Client: The target is a cyclic nucleotide-binding domain-containing protein from Rotaria sp. Silwood1.

Target sequence: MFSPNRRSYGFRQITFNSDRYIITQEEQVNFFFIITSGQVVVSKKSSPDQEVVLKILGEGDYFGALPIFFNIPSHVALKARDQVTCMMMDRQTFQGMVAPEIKSIERITQAYYEFIHSVEK

Starting nanobody, numbered sequentially along the chain: EVQLVESGGGQVETGGSLRLSCQASGSVNLIWRMAWFRQRPGKEREFVATILIVDDSTTYGSSVKGRFTISRDNAKSTVYLQMNSLKPEDTAVYYCYARTIFGSSWGQGTQVTVSS

Predicted complex (target, then binder):
Amino acid sequence: MFSPNRRSYGFRQITFNSDRYIITQEEQVNFFFIITSGQVVVSKKSSPDQEVVLKILGEGDYFGALPIFFNIPSHVALKARDQVTCMMMDRQTFQGMVAPEIKSIERITQAYYEFIHSVEK
Amino acid sequence: EVQLVESGGGQVETGGSLRLSCQASGSVNLIWRMAWFRQRPGKEREFVATILIVDDSTTYGSSVKGRFTISRDNAKSTVYLQMNSLKPEDTAVYYCYARTIFGSSWGQGTQVTVSS
């Protein structure tokens, strides 16, 4: 059964103004987000004067999952490009939701490896 | 894992209607996006419609907007595609798609044939 409402799923809606940082680089990630409106810029600051845009996320995309799953800080910054609305879930609820559904250690390890390589190289 | 089973395809005349169904099973509580894609003869798979399960927002491909409607039935873990004012160019295999954090799942497809 699909979730009957947002509260049963543990999500709540949140809106960020344009240019607001949602997750800062090297921050502990305490929430999982699904974008329902607007765009989010993923970037990495490799030096004090150099910030590189890695990709732009839009409606239906998500972020915050892998840092929570691996209990690591975010290697990237996430900034609202315009007015962004997300469905937001706290870390503990997200961990509880995904733990029983994990089917393959290999898939999770590969996703983490690809994430690390995309931000390191 | 999520399994998807489509139904409701068939033959219909130009101007007719069909309703496709896609029933999801398995880890359905992790699905936040469902969609329909189609593959027309000799063409690549193309986007038709999507629904975000978390808030019911919908988006349509330009060639079907105004004629097709995506909807869902939560209790049945089912997503529908209501196809109205069908045209011969809508002839295709229609595929159901689901998105979770662990990846995407596809159904096996259902044939829709629109005759002139």
């Amino acid at each position: 059964m699909f979730s009957p409402n947002r509260r049963s799923y543990g999500f709540r809606q949140i809106t960020f103004n344009s240019d607001r940082y949602i997750i800062t680089q090297e921050e502990q990630v305490n929430f999982f987000f699904i974008i329902t409106s607007g765009q989010v810029v993923v970037s990495k600051k490799s030096s004090p004067d150099q910030e590189v845009v890695l990709k732009i996320l839009g409606e239906g995309d998500y972020f915050g999952a892998l840092p929570i799953f691996f209990n690591i800080p975010s290697h990237v910054a996430l900034k609202a490009r315009d007015q962004v609305t997300c469905m937001m879930m706290d870390r503990q609820t997200f961990q509880g939701m995904v733990a029983p559904e994990i089917k393959s250690i290999e898939r999770i390890t590969q996703a983490y490896y690809e994430f690390i390589h995309s931000v390191e190289k | 894992e999520v399994q998807l089973v489509e139904s409701g395809g068939g033959q219909v005349e130009t101007g007719g209607s069909l309703r496709l169904s896609c029933q999801a099973s398995g880890s359905v509580n992790l699905i936040w996006r469902m969609a329909w894609f189609r593959q027309r003869p000799g063409k690549e798979r193309e986007f038709v419609a999507t629904i975000l399960i978390v808030d019911d927002s919908t988006t349509y491909g330009s060639s079907v907007k105004g004629r097709f409607t995506i909807s869902r039935d939560n209790a049945k873990s089912t997503v529908y595609l209501q196809m109205n004012s069908l045209k011969p160019e809508d002839t295709a295999v229609y595929y159901c798609y689901a998105r979770t954090i662990f990846g995407s799942s596809w159904g096996q497809g259902t044939q829709v044939t629109v005759s002139s």

Consultant: Every structure and binding effect here is a computer prediction, not a measurement.

Client: What's the verdict on the first trial, V28L/N29S/I31A in the binder's CDR1?

Consultant: Unfavourable, with weaker predicted binding. Neither the starting design nor this variant settles convincingly on the target, so there are no dependable contacts to explain the drop. The starting design remains the reference.

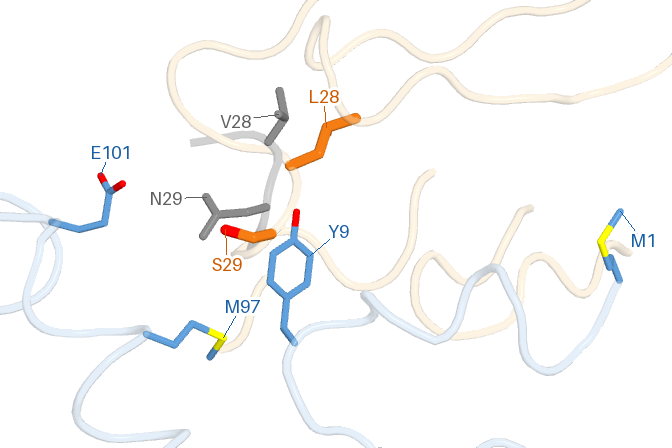
Binder substitutions N29S and V28L near target Met1, Tyr9, Met97 and Glu101, with old side chains gray, new ones orange and target residues blue. Throughout, dashed lines are the polar contacts of just the one model drawn; only those that persist from model to model count as bonds in the text.

Client: True or false: W32Y, also in CDR1, would boost the binder's affinity.

Consultant: False; predicted affinity goes down. Tyrosine offers a smaller ring and a hydroxyl, but the binder's placement is uncertain with either residue, so the cause is unclear.

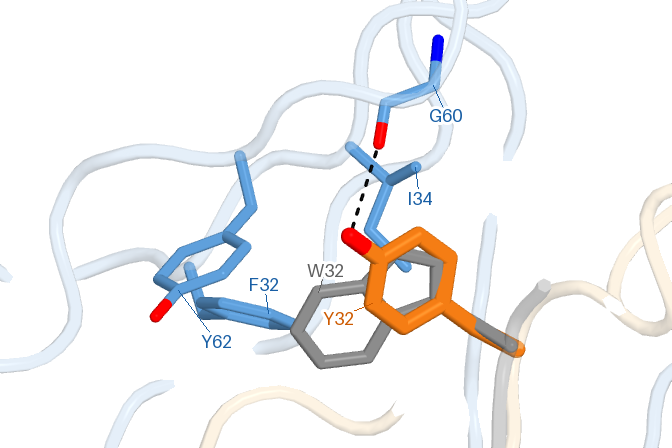
W32Y near target Phe32, Ile34, Gly60 and Tyr62.

Client: Should the N29H/D55N/S57K variant bind worse than the reference?

Consultant: No, it should bind better, and a credible interface appears. In CDR2, the binder's Lys57 forms a salt bridge with the target's Glu59 and a hydrogen bond to the backbone of Thr36, while binder Asn55 rests against that same threonine. His29 in CDR1 only grazes the target's N-terminal stretch, Met97 and Glu101.

Adding a positive charge and removing a negative one plausibly suits the area around Glu59, though the substitutions arrive together and share the credit. This becomes the reference.

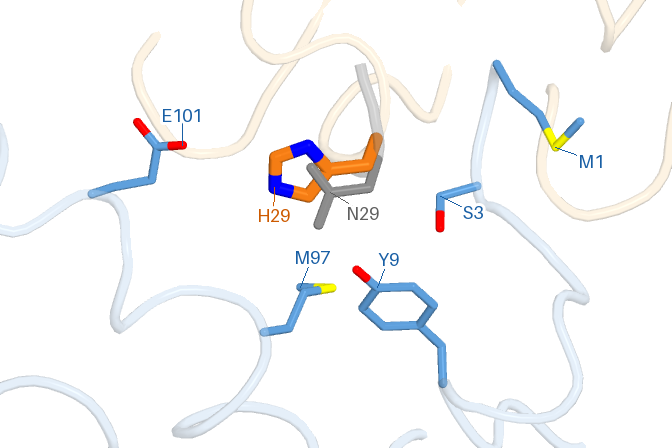
N29H with target Met1, Ser3, Tyr9, Met97 and Glu101.

Client: What's the verdict on I31L/W32Y/T100A?

Consultant: Favourable: predicted binding improves, and all three are carried forward. Their own contacts hardly change. Binder Leu31 still meets target Phe2; Tyr32, like the tryptophan, lies against target Ile34 and Tyr62 and hydrogen-bonds to the Gly60 backbone; Ala100 in CDR3 still only brushes Tyr62.

Nearby, the backbone hydrogen bond to target Tyr62 passes from binder Ile101 to Phe102, which trades contact with target Glu101 for Ala65. A better-seated CDR3 may be the reason. W32Y, unfavourable alone in the starting design, is now part of a gain, so context seems to matter.

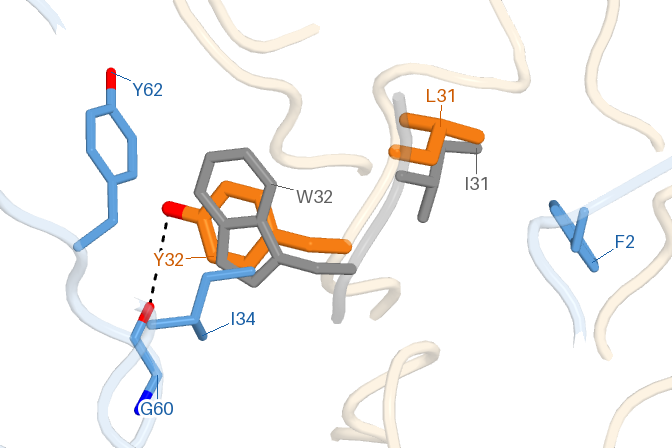
W32Y and I31L with target Phe2, Ile34, Gly60 and Tyr62.

Client: True or false: N55Y/K57Y/T59K in CDR2 would raise affinity.

Consultant: False; predicted affinity falls sharply, and the binder no longer docks reliably. Binder Asn55 and Thr59 make only light contact in the reference, but Lys57 supplies the salt bridge to target Glu59, which tyrosine cannot. The new lysine at 59 does not rescue it. Crowding by the added rings could also contribute.

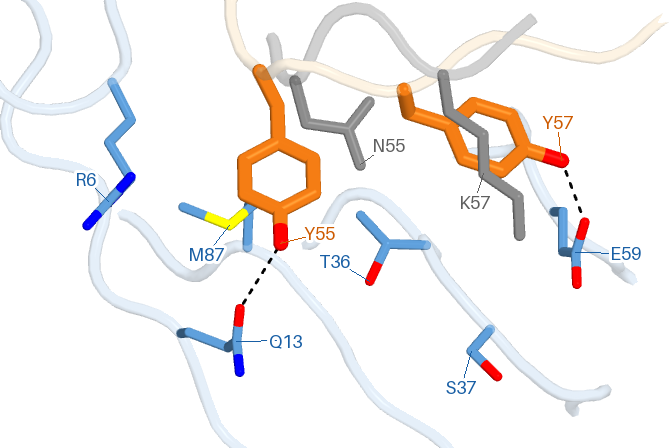
K57Y and N55Y near target Thr36, Ser37, Glu59 and Met87.

Client: Would you expect L30Y/Y32R/M34L, all in CDR1, to bind worse than the reference?

Consultant: Yes, far worse, with no trustworthy placement. In the reference, binder Leu30 sits against target Met97 and Glu101, Tyr32 against Ile34 and Tyr62, and Met34 against Phe2. A bulkier ring at 30 or a charge at 32 could each upset that largely nonpolar packing, but this trial cannot separate them.

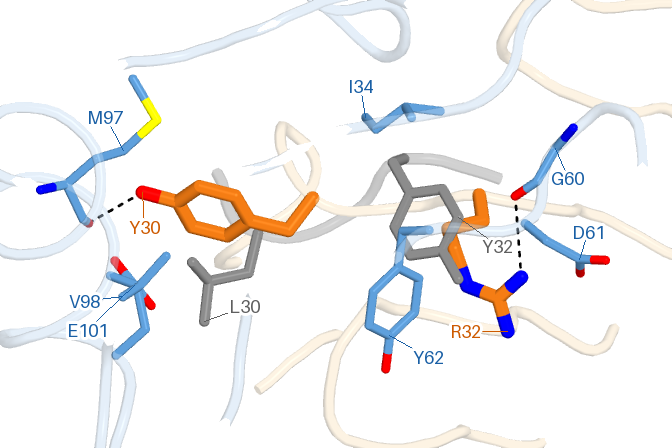
Y32R and L30Y near target Ile34, Tyr62, Met97 and Glu101.

Client: What's the verdict on L31N?

Consultant: Neutral. Predicted binding is essentially unchanged, so Leu31 stays. The polar asparagine only skims target Met1 and Phe2, and binder Met34, Arg72 and Asn74 lose their hold on Phe2. In exchange, binder Tyr32 reaches Phe2, Leu30 reaches target Val98, and Val28 makes a backbone hydrogen bond with Met1. The target's N-terminus seems able to rearrange at little cost.

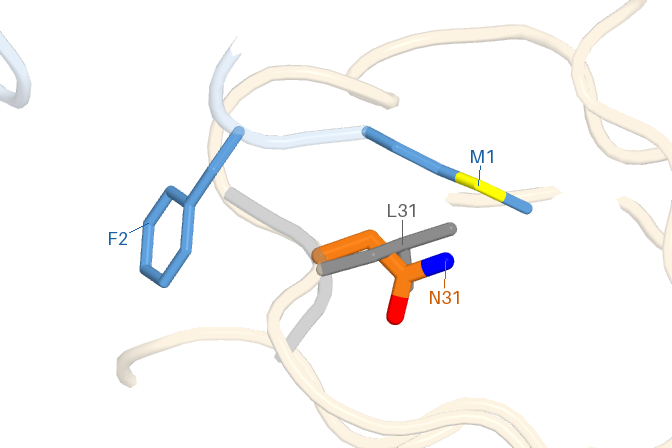
L31N with target Met1 and Phe2.

Client: True or false: V28M would strengthen binding.

Consultant: False; predicted affinity stays about level, and Val28 is retained. Valine and methionine alike only graze the target's N-terminus. Binder Ser27 loses a hydrogen bond to target Glu101, while His29 gains packing with Met97 and Ile101 with Tyr62, and these shifts may cancel out.

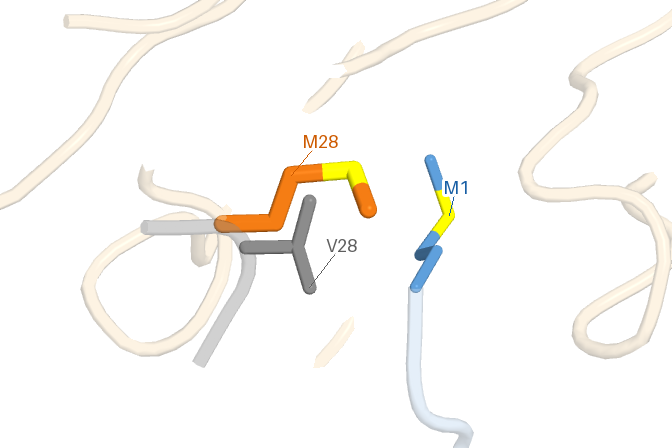
V28M with target Met1.

Client: Should L30Y on its own bind worse than the reference?

Consultant: Yes, it should be much worse, and the modelled interface becomes unreliable. This substitution is therefore enough to do damage without its earlier partners. The binder's leucine fits against target Met97 and Glu101, where a helix gives way to a loop, and a rigid ring with a polar tip probably cannot match that fit.

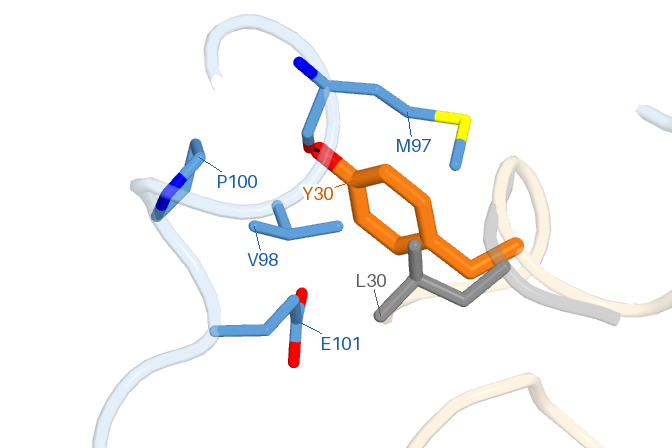
L30Y near target Met97, Val98, Pro100 and Glu101.

Client: What's the verdict on Y32K?

Consultant: Strongly unfavourable, with far weaker predicted binding and no dependable docking. The binder's tyrosine covers Ile34 and Tyr62 on the target's strands and hydrogen-bonds to Gly60. Lysine trades that flat surface for a flexible, charged chain. Together with the arginine variant, this suggests the patch prefers a ring to a positive charge, even with target Asp61 nearby.

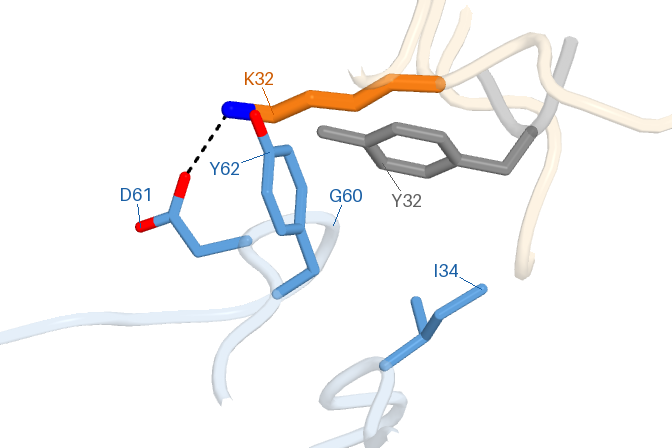
Y32K near target Ile34, Gly60, Asp61 and Tyr62.

Client: True or false: H29N/Y32W/K57S, restoring those starting residues, would boost affinity.

Consultant: False; predicted affinity drops. Binder Trp32 keeps the packing against target Ile34 and Tyr62 but lacks the Gly60 hydrogen bond here. Ser57 hydrogen-bonds to target Glu59, yet the salt bridge and the bond to Thr36 are gone, and binder Leu52 also leaves Thr36. Asn29, like histidine, touches only lightly. The lost polar contacts are a likely cause, though no single reversal can be blamed.

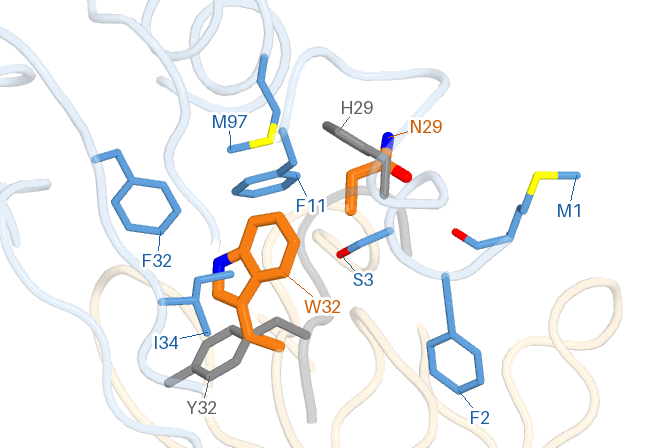
Y32W and H29N with target Phe2, Ser3, Ile34 and Met97.

Client: Should G103S in CDR3 bind worse than the reference?

Consultant: No, it should bind better, and it becomes the reference. The contacts don't explain this: neither glycine nor serine engages the target consistently, and binder Met34, Arg72 and Asn74 even lose interactions with target Phe2. Serine permits fewer backbone conformations, so it might steady the loop beside binder Phe102, but that is conjecture.

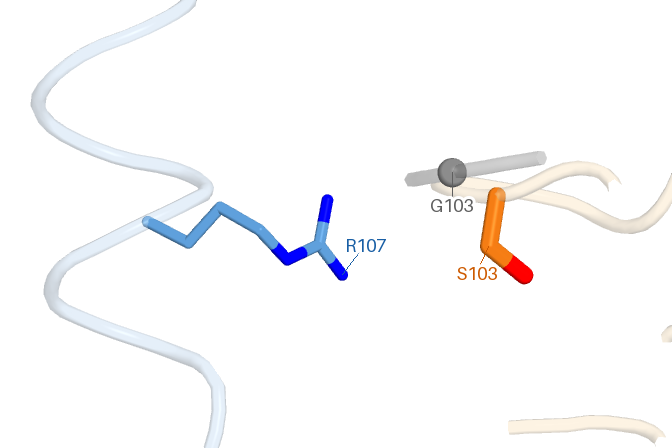
G103S near target Arg107.

Client: What's the verdict on F102L?

Consultant: Unfavourable: the prediction is weaker binding. The binder's phenylalanine nestles among the target's helical residues Ala65, Leu66, Phe69, Val98 and Ile108, with backbone hydrogen bonds to Tyr62 and Arg107. Leucine retains only the Leu66 contact and the Tyr62 bond. It is hydrophobic too, but apparently too small to fill this pocket, so Phe102 stays.

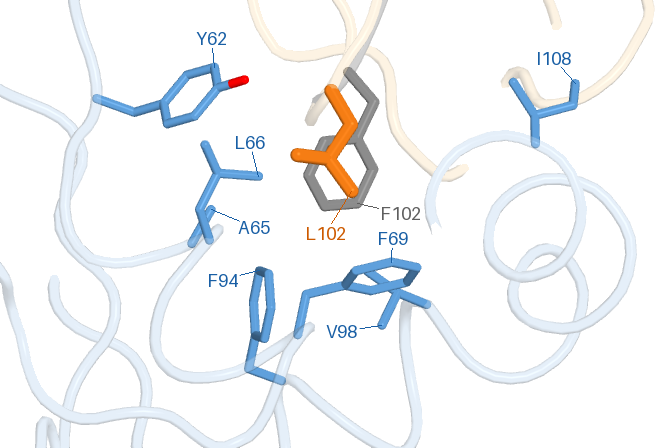
F102L with target Tyr62, Ala65, Leu66, Phe69, Val98 and Ile108.

Client: True or false: V28T/L31F/R99L would improve affinity.

Consultant: False; predicted affinity falls a long way. In CDR3, binder Arg99 forms a salt bridge with target Asp61, whereas leucine makes no lasting contact. In CDR1, Thr28 and Phe31 loosen the packing against target Phe2. Since earlier substitutions at 28 and 31 are neutral, the salt bridge is the leading suspect, although R99L is not tested alone.

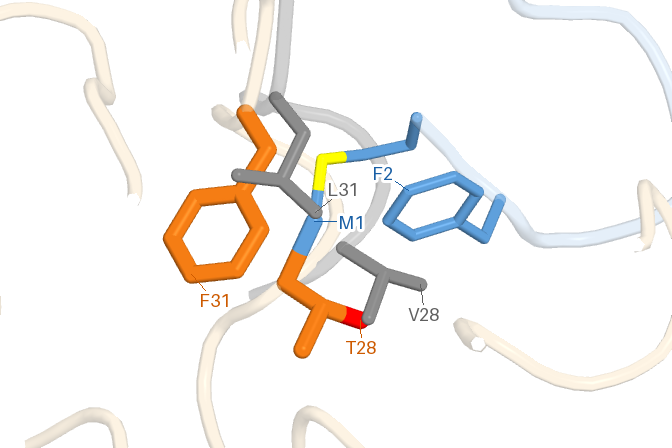
V28T and L31F with target Met1 and Phe2.

Client: Should R33N in CDR1 bind worse than the reference?

Consultant: No, it should bind better, so it is carried forward. Binder Arg33 merely brushes target Glu59 and Gly60, and asparagine stays clear of the target. Meanwhile, binder Arg99 gains packing and a hydrogen bond with the Gly60 backbone, and framework Arg72 regains contact with target Phe2. Removing a long, positively charged neighbour may let Arg99 settle more closely.

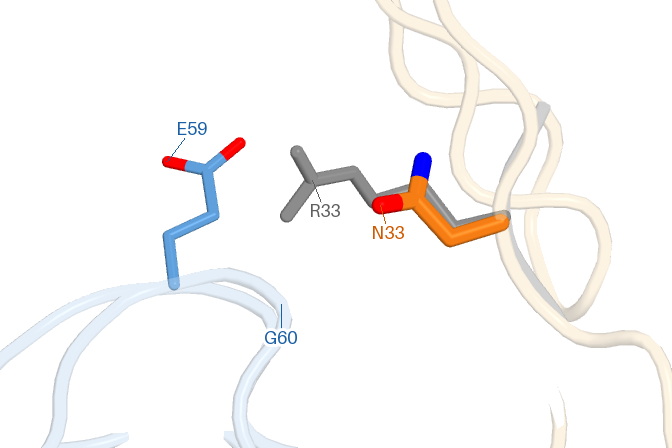
R33N near target Glu59 and Gly60.

Client: What's the verdict on L30R/N55V/A100G?

Consultant: Very unfavourable, with much weaker predicted binding. Binder Arg30 gains a salt bridge to target Glu101 but gives up leucine's packing against Met97 and Val98, and neighbouring His29 loses its hydrogen bond and packing with Met97. Val55 sits more snugly against target Thr36 and Met87, while Gly100 still just grazes Tyr62.

The new contacts evidently don't compensate. Losing the nonpolar fit at 30 is a plausible cause, though glycine might also loosen CDR3.

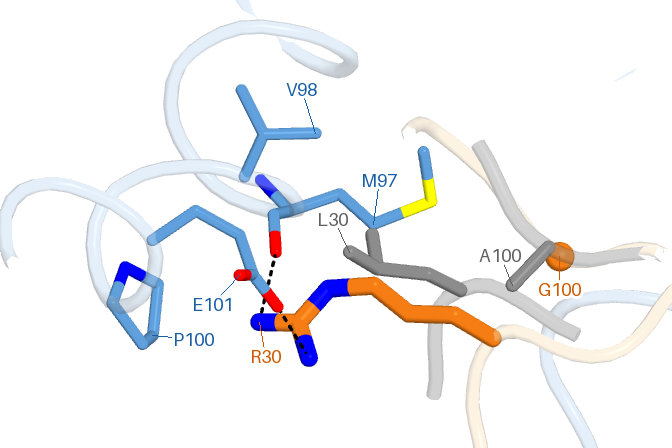
L30R and A100G with target Met97, Val98, Pro100 and Glu101.

Client: True or false: L30W would increase affinity.

Consultant: False; predicted affinity decreases. The binder's tryptophan still reaches target Met97 and Glu101 but misses Val98, and binder His29 again loses its grip on Met97. Tryptophan is larger than tyrosine yet appears less disruptive, albeit against a different reference, so the position probably favours leucine's shape and doesn't simply penalise size.

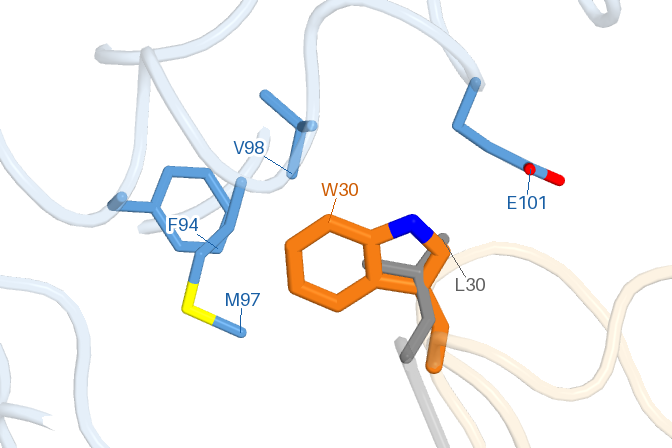
L30W with target Phe94, Met97, Val98 and Glu101.

Client: Should I53E in CDR2 bind worse than the reference?

Consultant: Yes, it is expected to be worse. Binder Ile53 has no persistent contact with the target. Glutamate reaches target Arg7, but without a salt bridge, and framework Arg72 and Asn74 both let go of target Phe2. The substitution may disturb the surrounding binder surface more than the new contact repays.

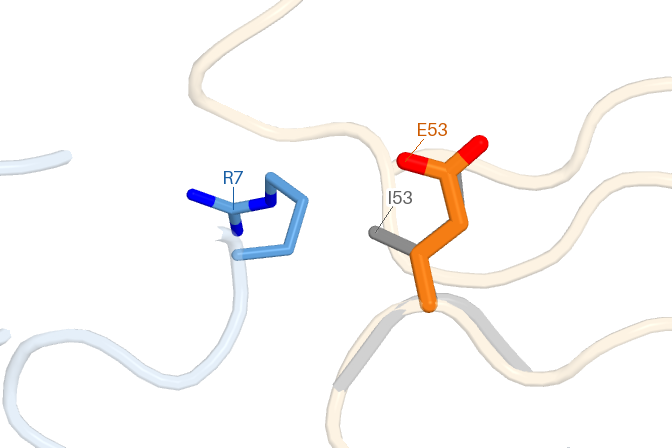
I53E with target Arg7.

Client: Which design comes out best overall?

Consultant: The reference established by R33N, which carries N29H/I31L/W32Y/R33N/D55N/S57K/T100A/G103S. It is predicted to bind far better than the starting design, with a confidently modelled interface.

Final sequence: EVQLVESGGGQVETGGSLRLSCQASGSVHLLYNMAWFRQRPGKEREFVATILIVNDKTTYGSSVKGRFTISRDNAKSTVYLQMNSLKPEDTAVYYCYARAIFSSSWGQGTQVTVSS

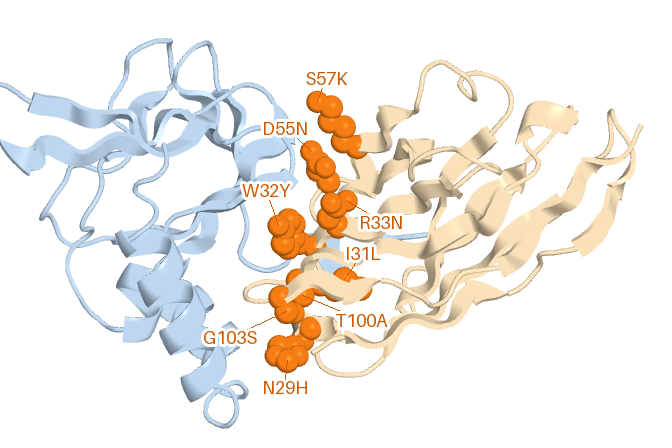
The whole final complex, with the target pale blue, the binder pale orange and side chains that differ from the start as orange spheres.

Client: What does this target want from a binder?

Consultant: The predictions favour well-fitted hydrophobic side chains flanked by specific charges. Binder position 102 wants phenylalanine for the pocket around target Leu66 and Phe69, position 30 wants leucine against Met97 and Val98, and position 32 wants an aromatic ring over Ile34 and Tyr62, with tyrosine in the best design. Binder Ile101 adds packing against target Phe32, Phe94 and Met97, and Val54 against Phe11, Ile34 and Met87, though neither is varied.

Positive charges appear useful at binder Lys57 and Arg99, pairing with target Glu59 and Asp61 and hydrogen-bonding to nearby backbone. Away from direct contact, asparagine at 33 and serine at 103 are favoured, while positions 28 and 31 tolerate some change.

The predictions argue against rings at 30, a positive charge at 30 or 32, shrinking Phe102 to leucine, glutamate at 53, and combinations that remove Lys57 or Arg99. A new contact, even a salt bridge, is not favoured when it comes at the expense of established packing.